# Nanobody substitutions against the chaperone protein HtpG

The target was the chaperone protein HtpG from Pseudomonadota, possibly a single domain of it.

Target sequence: MLARLRETLKDRAKDVRVTSRLVDSPACLVVDDGEYSLQLARLLKAAGQKAPEVKPILEINPGHALVRKLSEAGERFDDYAHILFDQAMLAEGGLPDDPAAYVRRVNALLV

Starting nanobody, numbered sequentially along the chain: EVQLVESGGGLVQAGGSLRLSCVASGISYSLENVAWYRQPPGNERDWVATIGPKGTNYADSVKGRFTVSRDNAKNTLYLQMNSLEPEDTATYYCWDIEDDIWGQGTLVTVSS

Modelled complex:
Amino acid sequence: MLARLRETLKDRAKDVRVTSRLVDSPACLVVDDGEYSLQLARLLKAAGQKAPEVKPILEINPGHALVRKLSEAGERFDDYAHILFDQAMLAEGGLPDDPAAYVRRVNALLV
Amino acid sequence: EVQLVESGGGLVQAGGSLRLSCVASGISYSLENVAWYRQPPGNERDWVATIGPKGTNYADSVKGRFTVSRDNAKNTLYLQMNSLEPEDTATYYCWDIEDDIWGQGTLVTVSS
């Protein structure tokens, strides 16, 4: 699962790993020590300052039902993976890079 | 080709203990990212515990009673279950999250 997630999300995430602390959420985004937080990088960019582009690490919660559905996703795996990443971005106060794609993926799963 | 085999299940009285094993077979296999799940009769699979490289997490319903440990020399993950309750009755599965491999399960029955 993790290897497939890393391949699917290779352009968006630096790495994918199992979280040691989340119990309620399906995933979160973290950054390495010494890098800007995603929130700080966004604030610097909005203020017209230069900030390095930061690829976050996606940490997943194997205990969450949504993560368990990745094991059953089959041909929908890529859609689930991108939704999981976008939901983690929303939860930390950001926006998905492509909100229209996020909405389309969610809608496709609902029908 | 990696396979996971759970063992150690059985019938135990409430308040008792069992130790489950999850053995990985395969060349150069590592149990770095594994979870324990359980499926009570007639219900969906419930998460029990997760082992990652930086620590373990437990479901609230088992915290303080269940302990996960690892023996890397034997490629074996253990689930020590203490103070068992009838609600712990389920088929217990280990899940290798890295490669998305599930074991066959081992049945634990806790009688009152």

All structures and binding effects were predicted by computation, and none was measured experimentally.

## 1. Candidate I97V

Binder I97, in CDR3, lay against target L2, V18 and P62 and shared backbone hydrogen bonds with target M1 and L2. Shortening it to valine was strongly favored by the calculation, and the candidate became the parent sequence. V97 lost those bonds but kept all three packing contacts, while binder N33 gained a bond to the target V18 backbone and binder A35 reached target P62. The smaller side chain may have let its neighbors settle closer, although binder N57 and W102 lost hydrogen bonds.

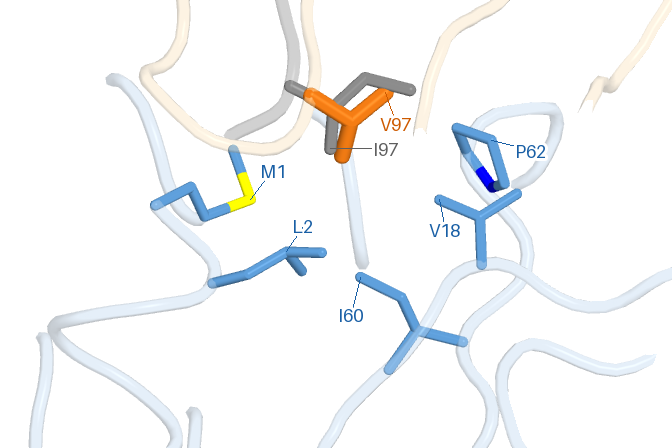
Binder I97V, with the old side chain in gray, the new one in orange, and target M1, L2, V18, I60 and P62 in blue. Dashes in these pictures mark polar contacts in a single prediction; the text goes by what most predictions agree on, which may be fewer bonds.

## 2. Candidate D100E

D100E lengthened a CDR3 aspartate that touched target M1 and S71 and hydrogen-bonded to the latter. The result was a large predicted loss. The candidate could not be placed reliably on the target, so its contacts offered no explanation.

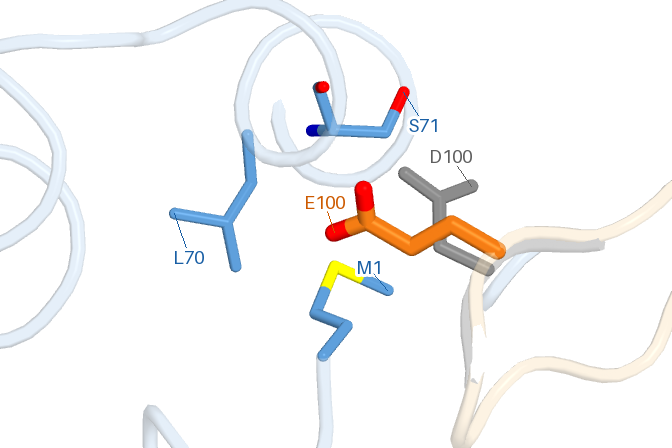
Binder D100E beside target M1, L70 and S71.

## 3. Candidate I51E

In CDR2, binder I51 only grazed target V18. Replacing it with glutamate was disfavored by the calculation. E51 remained just as peripheral, and binder N57 gained contact with target S20, which did not account for the loss. A charge may have been unsuitable at a position that usually supports the nanobody's hydrophobic core.

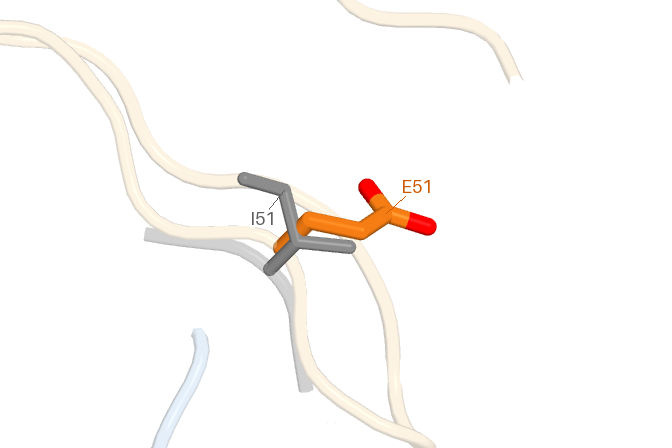
Binder I51E, with no target residue near enough to be drawn.

## 4. Candidate G55K

G55K put a long, positive side chain on a CDR2 glycine that had marginal contact with target S20. The modelled interface deteriorated sharply. No dependable bound arrangement emerged, leaving the cause uncertain, though the loop may have needed glycine's backbone flexibility.

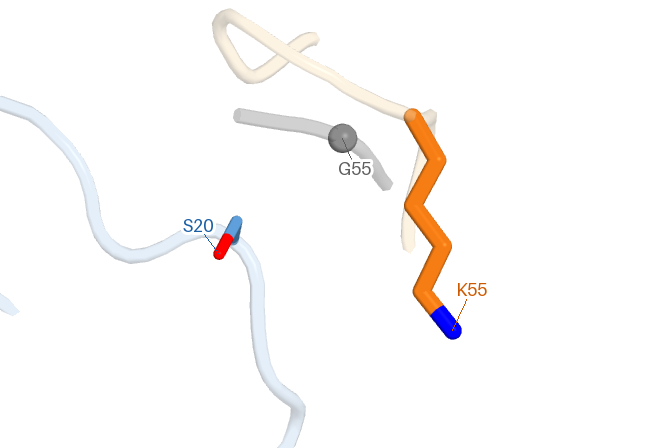
Binder G55K next to target S20.

## 5. Candidate K54D

Binder K54, in CDR2, rested against target R17, bringing like charges together. Substitution with aspartate was predicted to improve binding and was carried forward. D54 formed a salt bridge with target R21 and hydrogen bonds to target T19 and S20, and binder G55 and N57 also bonded to that serine. Replacing repulsion with a polar network along this target loop probably outweighed the contacts lost by binder N33 and A35.

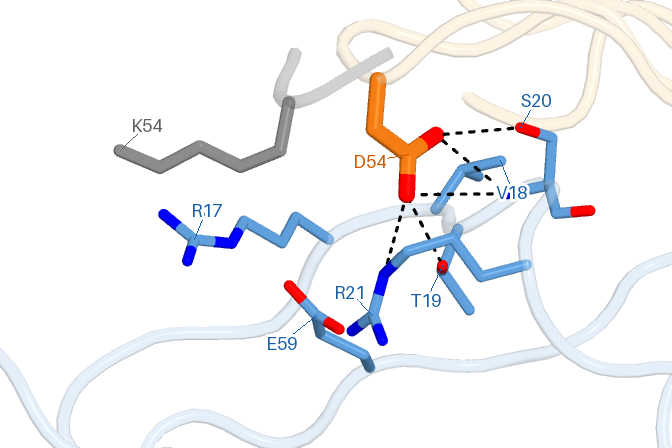
Binder K54D among target R17, V18, T19, S20, R21 and E59.

## 6. Candidate D100E

With K54D in the parent sequence, glutamate again replaced binder D100, which still touched target M1 and bonded to target S71. The calculation strongly disfavored it. E100 touched both residues without making the hydrogen bond, and binder W95 and W102 lost some of their contacts with the same target helix. The extra methylene probably pushed the carboxylate out of bonding position.

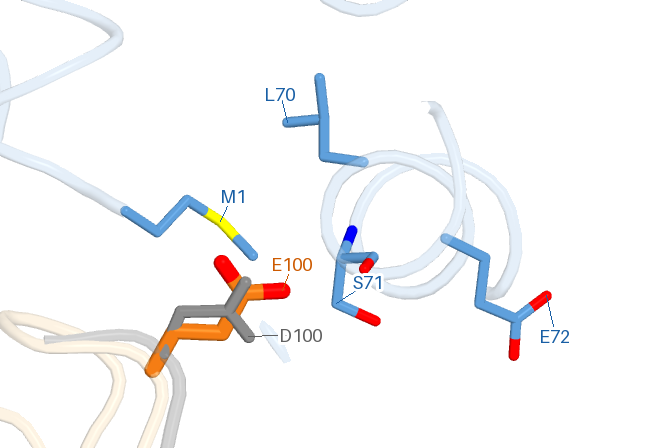
Binder D100E with target M1, L70, S71 and E72.

## 7. Candidate D100I

D100I exchanged the same aspartate, the partner of target M1 and S71, for a branched hydrophobic residue. This was predicted to impair binding severely. I100 kept both contacts, but its side chain could not hydrogen-bond, and binder W95 and W102 also lost their bonds to target S71. Packing alone was apparently insufficient around this serine.

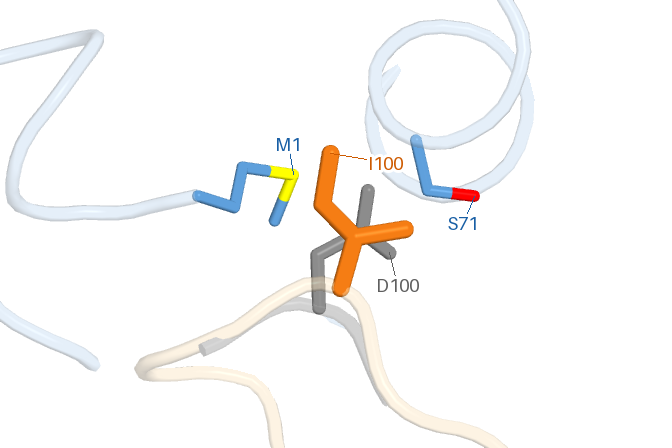
Binder I100 in place of D100 (D100I), near target M1 and S71.

## 8. Candidate D100N

Binder D100, with its target M1 contact and S71 hydrogen bond, was changed to the similarly sized but neutral asparagine. Predicted binding was essentially unchanged, and the parent sequence was retained. N100 touched both residues and bonded to the backbone of target S71, although binder W95 lost its bond to that serine. A short hydrogen-bonding side chain seemed to matter more than charge.

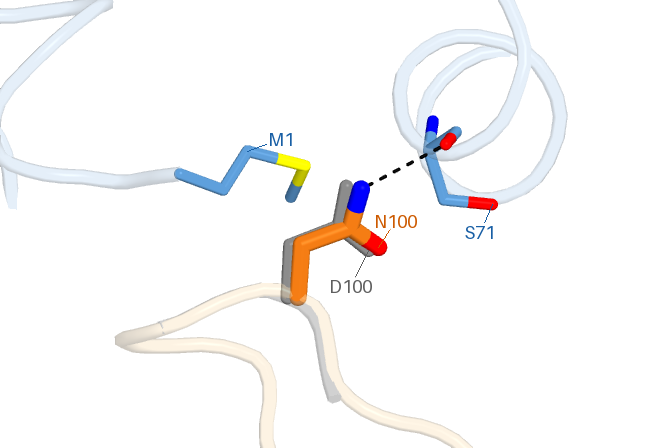
Binder D100N alongside target M1 and S71.

## 9. Candidate E98D

Binder E98, in CDR3, made backbone hydrogen bonds with target M1 and L2, leaned on L2 and formed a salt bridge with target R6. Shortening it to aspartate brought neither a predicted gain nor a loss, and was not kept. D98 preserved only the backbone bonds, suggesting that the salt bridge and side-chain packing contributed little.

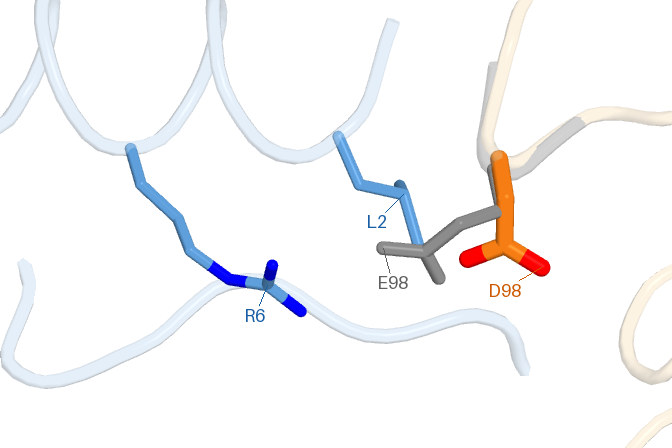
Binder E98D near target L2 and R6.

## 10. Candidate D99E

D99E extended a CDR3 residue that only brushed target M1. The calculation showed no clear preference, so aspartate stayed. E99 was equally marginal to the interface, which probably explained why its added length made no difference.

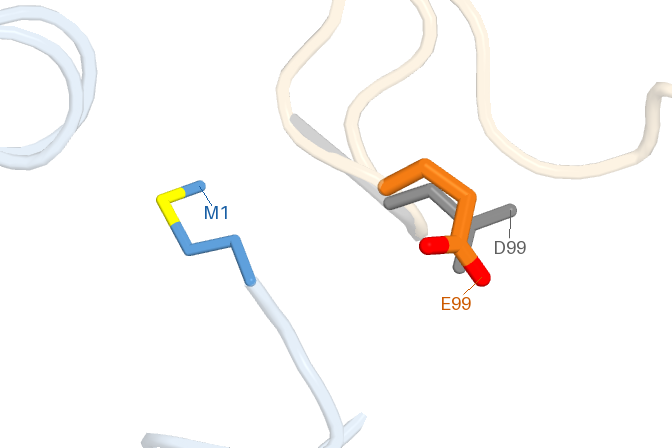
Binder D99E beside target M1.

## 11. Candidate T56E

Binder T56, in CDR2, had minimal contact with target S20. With glutamate in its place, predicted binding held steady, and the substitution was not adopted. E56 found no new partner. Compared with K54D, this suggested that negative charge in CDR2 helped only when suitably positioned.

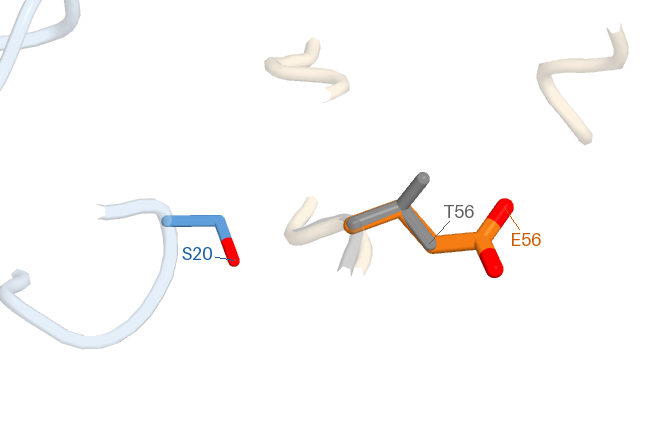
Binder T56E next to target S20.

## 12. Candidate N33F

N33F introduced an aromatic ring at a CDR1 position that touched target V18. The predicted effect was neutral, leaving the parent sequence in place. F33 contacted target V18 and T19, and binder N57 bonded to the target L22 backbone. Losses elsewhere, including the packing of binder D54 on target T19 and binder N57 on target S20, may have offset these additions.

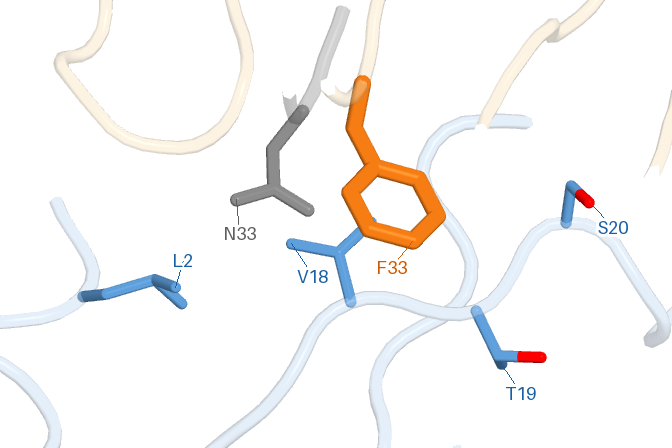
Binder N33F with target L2, V18, T19 and S20.

## 13. Candidate G52A

G52A added a methyl group to a CDR2 glycine that scarcely reached target V18. A predicted gain followed, and the substitution joined I97V and K54D in the parent sequence. A52 only skimmed target V18 and S20, while binder A35 regained contact with target P62. With so little direct contact, alanine may have acted by steadying the loop.

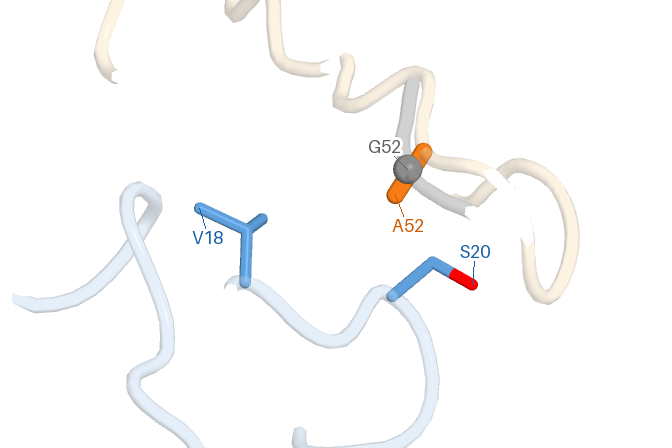
Binder G52A near target V18 and S20.

## 14. Candidate T50D

Binder T50, in CDR2, sat against target S20 and P62. When it became aspartate, the modelled interface deteriorated markedly. D50 still touched the proline and gained a hydrogen bond to the serine, but binder D54 lost a bond to target S20, and binder A35 and W95 lost contact with target P62. The new bond probably could not repay the cost of enclosing a charge and disturbing its neighbors.

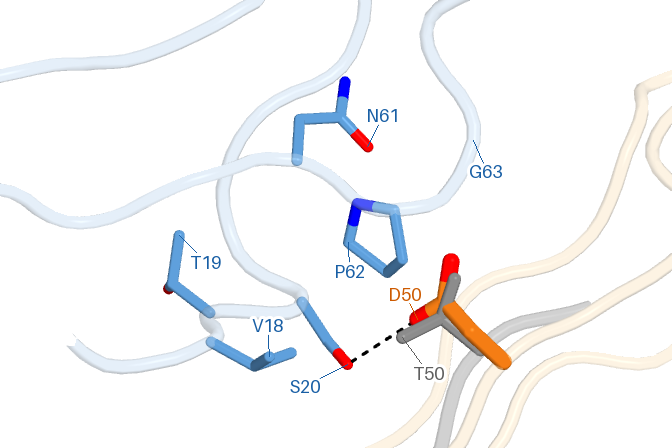
Binder T50D among target V18, T19, S20, N61, P62 and G63.

## 15. Candidate D100E

In the parent sequence carrying G52A, binder D100 still contacted target M1 and hydrogen-bonded to target S71. Changing it to glutamate once more produced a large predicted loss. E100 kept the packing and lost the bond, this time with no other contact changes, strengthening the inference that this bond was important.

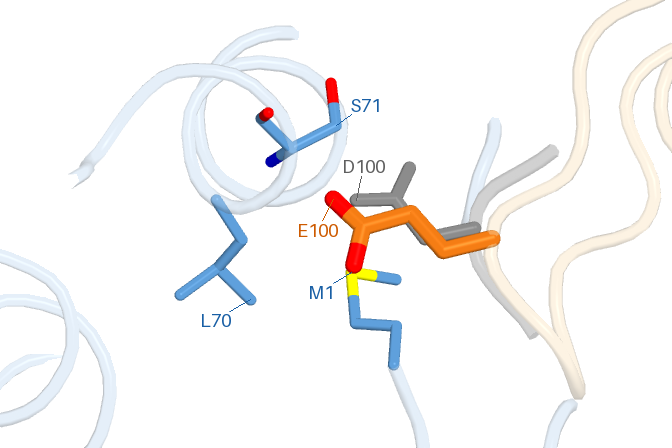
Binder D100E with target M1, L70 and S71.

## 16. Candidate E98H

Histidine replaced binder E98, which had backbone bonds to target M1 and L2, contact with L2 and a salt bridge to target R6. The candidate was about level with the parent sequence in the calculation and was set aside. H98 kept everything except the salt bridge, and binder A52 gained contact with target V18 and T19. As with E98D, the charge pair appeared dispensable.

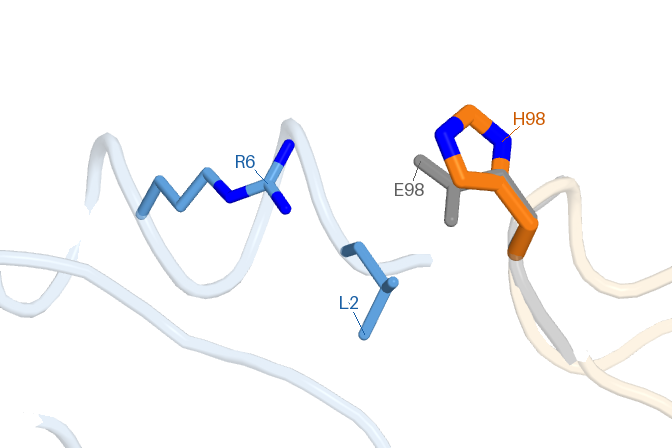
Binder E98H beside target L2 and R6.

## 17. Candidate N33A

N33A trimmed the CDR1 side chain lying against target V18. No appreciable change in binding was predicted, so asparagine remained. A33 maintained the contact, and binder N57 gained a bond to the target L22 backbone. Since phenylalanine had also been tolerated, this position seemed undemanding about size.

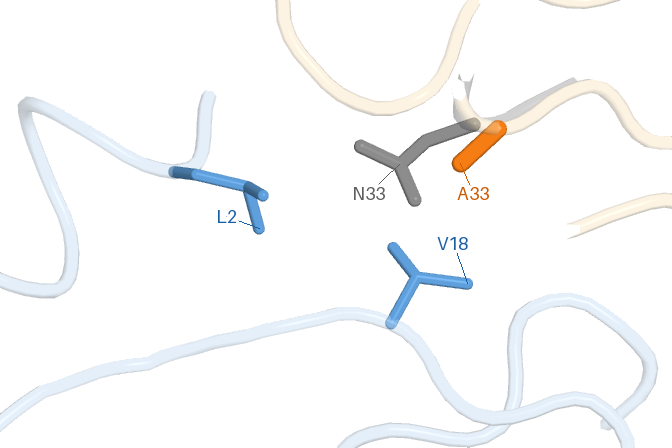
Binder N33A near target L2 and V18.

## 18. Candidate W95V

Binder W95, in CDR3, spanned target M1, P62, V67 and R68 and hydrogen-bonded to target S71. Reducing it to valine was heavily disfavored by the calculation. V95 made no persistent target contact, and binder A35 and V97 lost their packing on target P62, despite some new contacts elsewhere. Valine was probably too small to bridge the surfaces that the indole ring had covered.

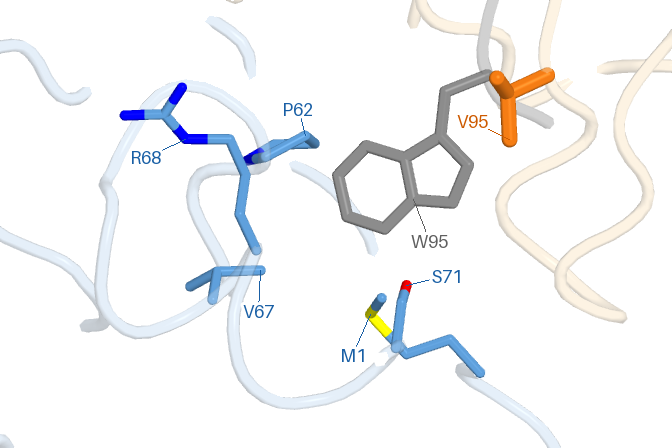
Binder W95V with target M1, P62, V67, R68 and S71.

## 19. Candidate D100N

Asparagine again replaced binder D100 at its contact with target M1 and S71, now with G52A present. Predicted binding stayed about the same, and the parent sequence was kept. N100 preserved the packing and bonded to the target S71 backbone, again suggesting that a neutral hydrogen-bonding group could serve here.

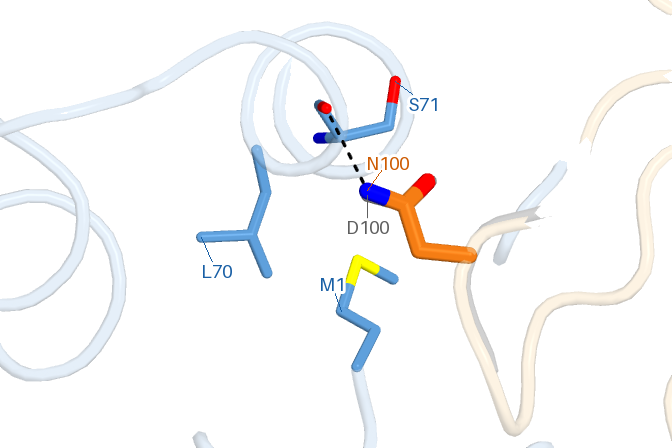
Binder D100N beside target M1, L70 and S71.

## The resulting design and what the predictions favored

The best design combined I97V, K54D and G52A. Its interface was modelled with confidence and represented a large predicted gain over the starting nanobody.

Final sequence: EVQLVESGGGLVQAGGSLRLSCVASGISYSLENVAWYRQPPGNERDWVATIAPDGTNYADSVKGRFTVSRDNAKNTLYLQMNSLEPEDTATYYCWDVEDDIWGQGTLVTVSS

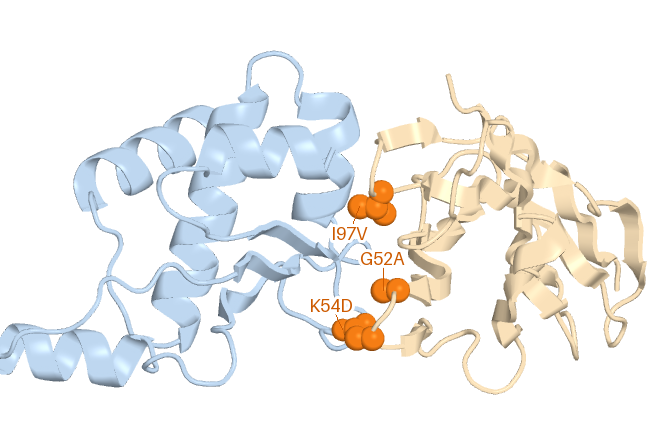
The whole final complex, with the target in pale blue, the binder in pale orange and the side chains that differ from the start as orange spheres.

In the binder's CDR3, the predictions favored a large aromatic residue, W95, reaching from target M1 to the helix bearing V67, R68 and S71, and a compact hydrophobic one, V97, against target V18 and P62. Binder position 100 called for a short polar side chain, aspartate or asparagine, able to hydrogen-bond to target S71. Binder position 98 kept its backbone bonds to target M1 and L2 with every side chain tried.

In CDR2, they favored aspartate at 54 facing target T19, S20 and R21, alanine at 52, and retention of the uncharged T50, I51 and G55. Binder positions 33, 56 and 99 tolerated the substitutions tried. Binder framework residues Y37 and W47 contacted the target's P62–G63 loop, and binder W102 the adjacent helix, but none of these was varied.

The choices to avoid in the binder, according to the calculation, were lysine at 54 or 55, acidic residues at 50 or 51, a small side chain at 95, and a longer or nonpolar residue at 100 that gave up the hydrogen bond to target S71.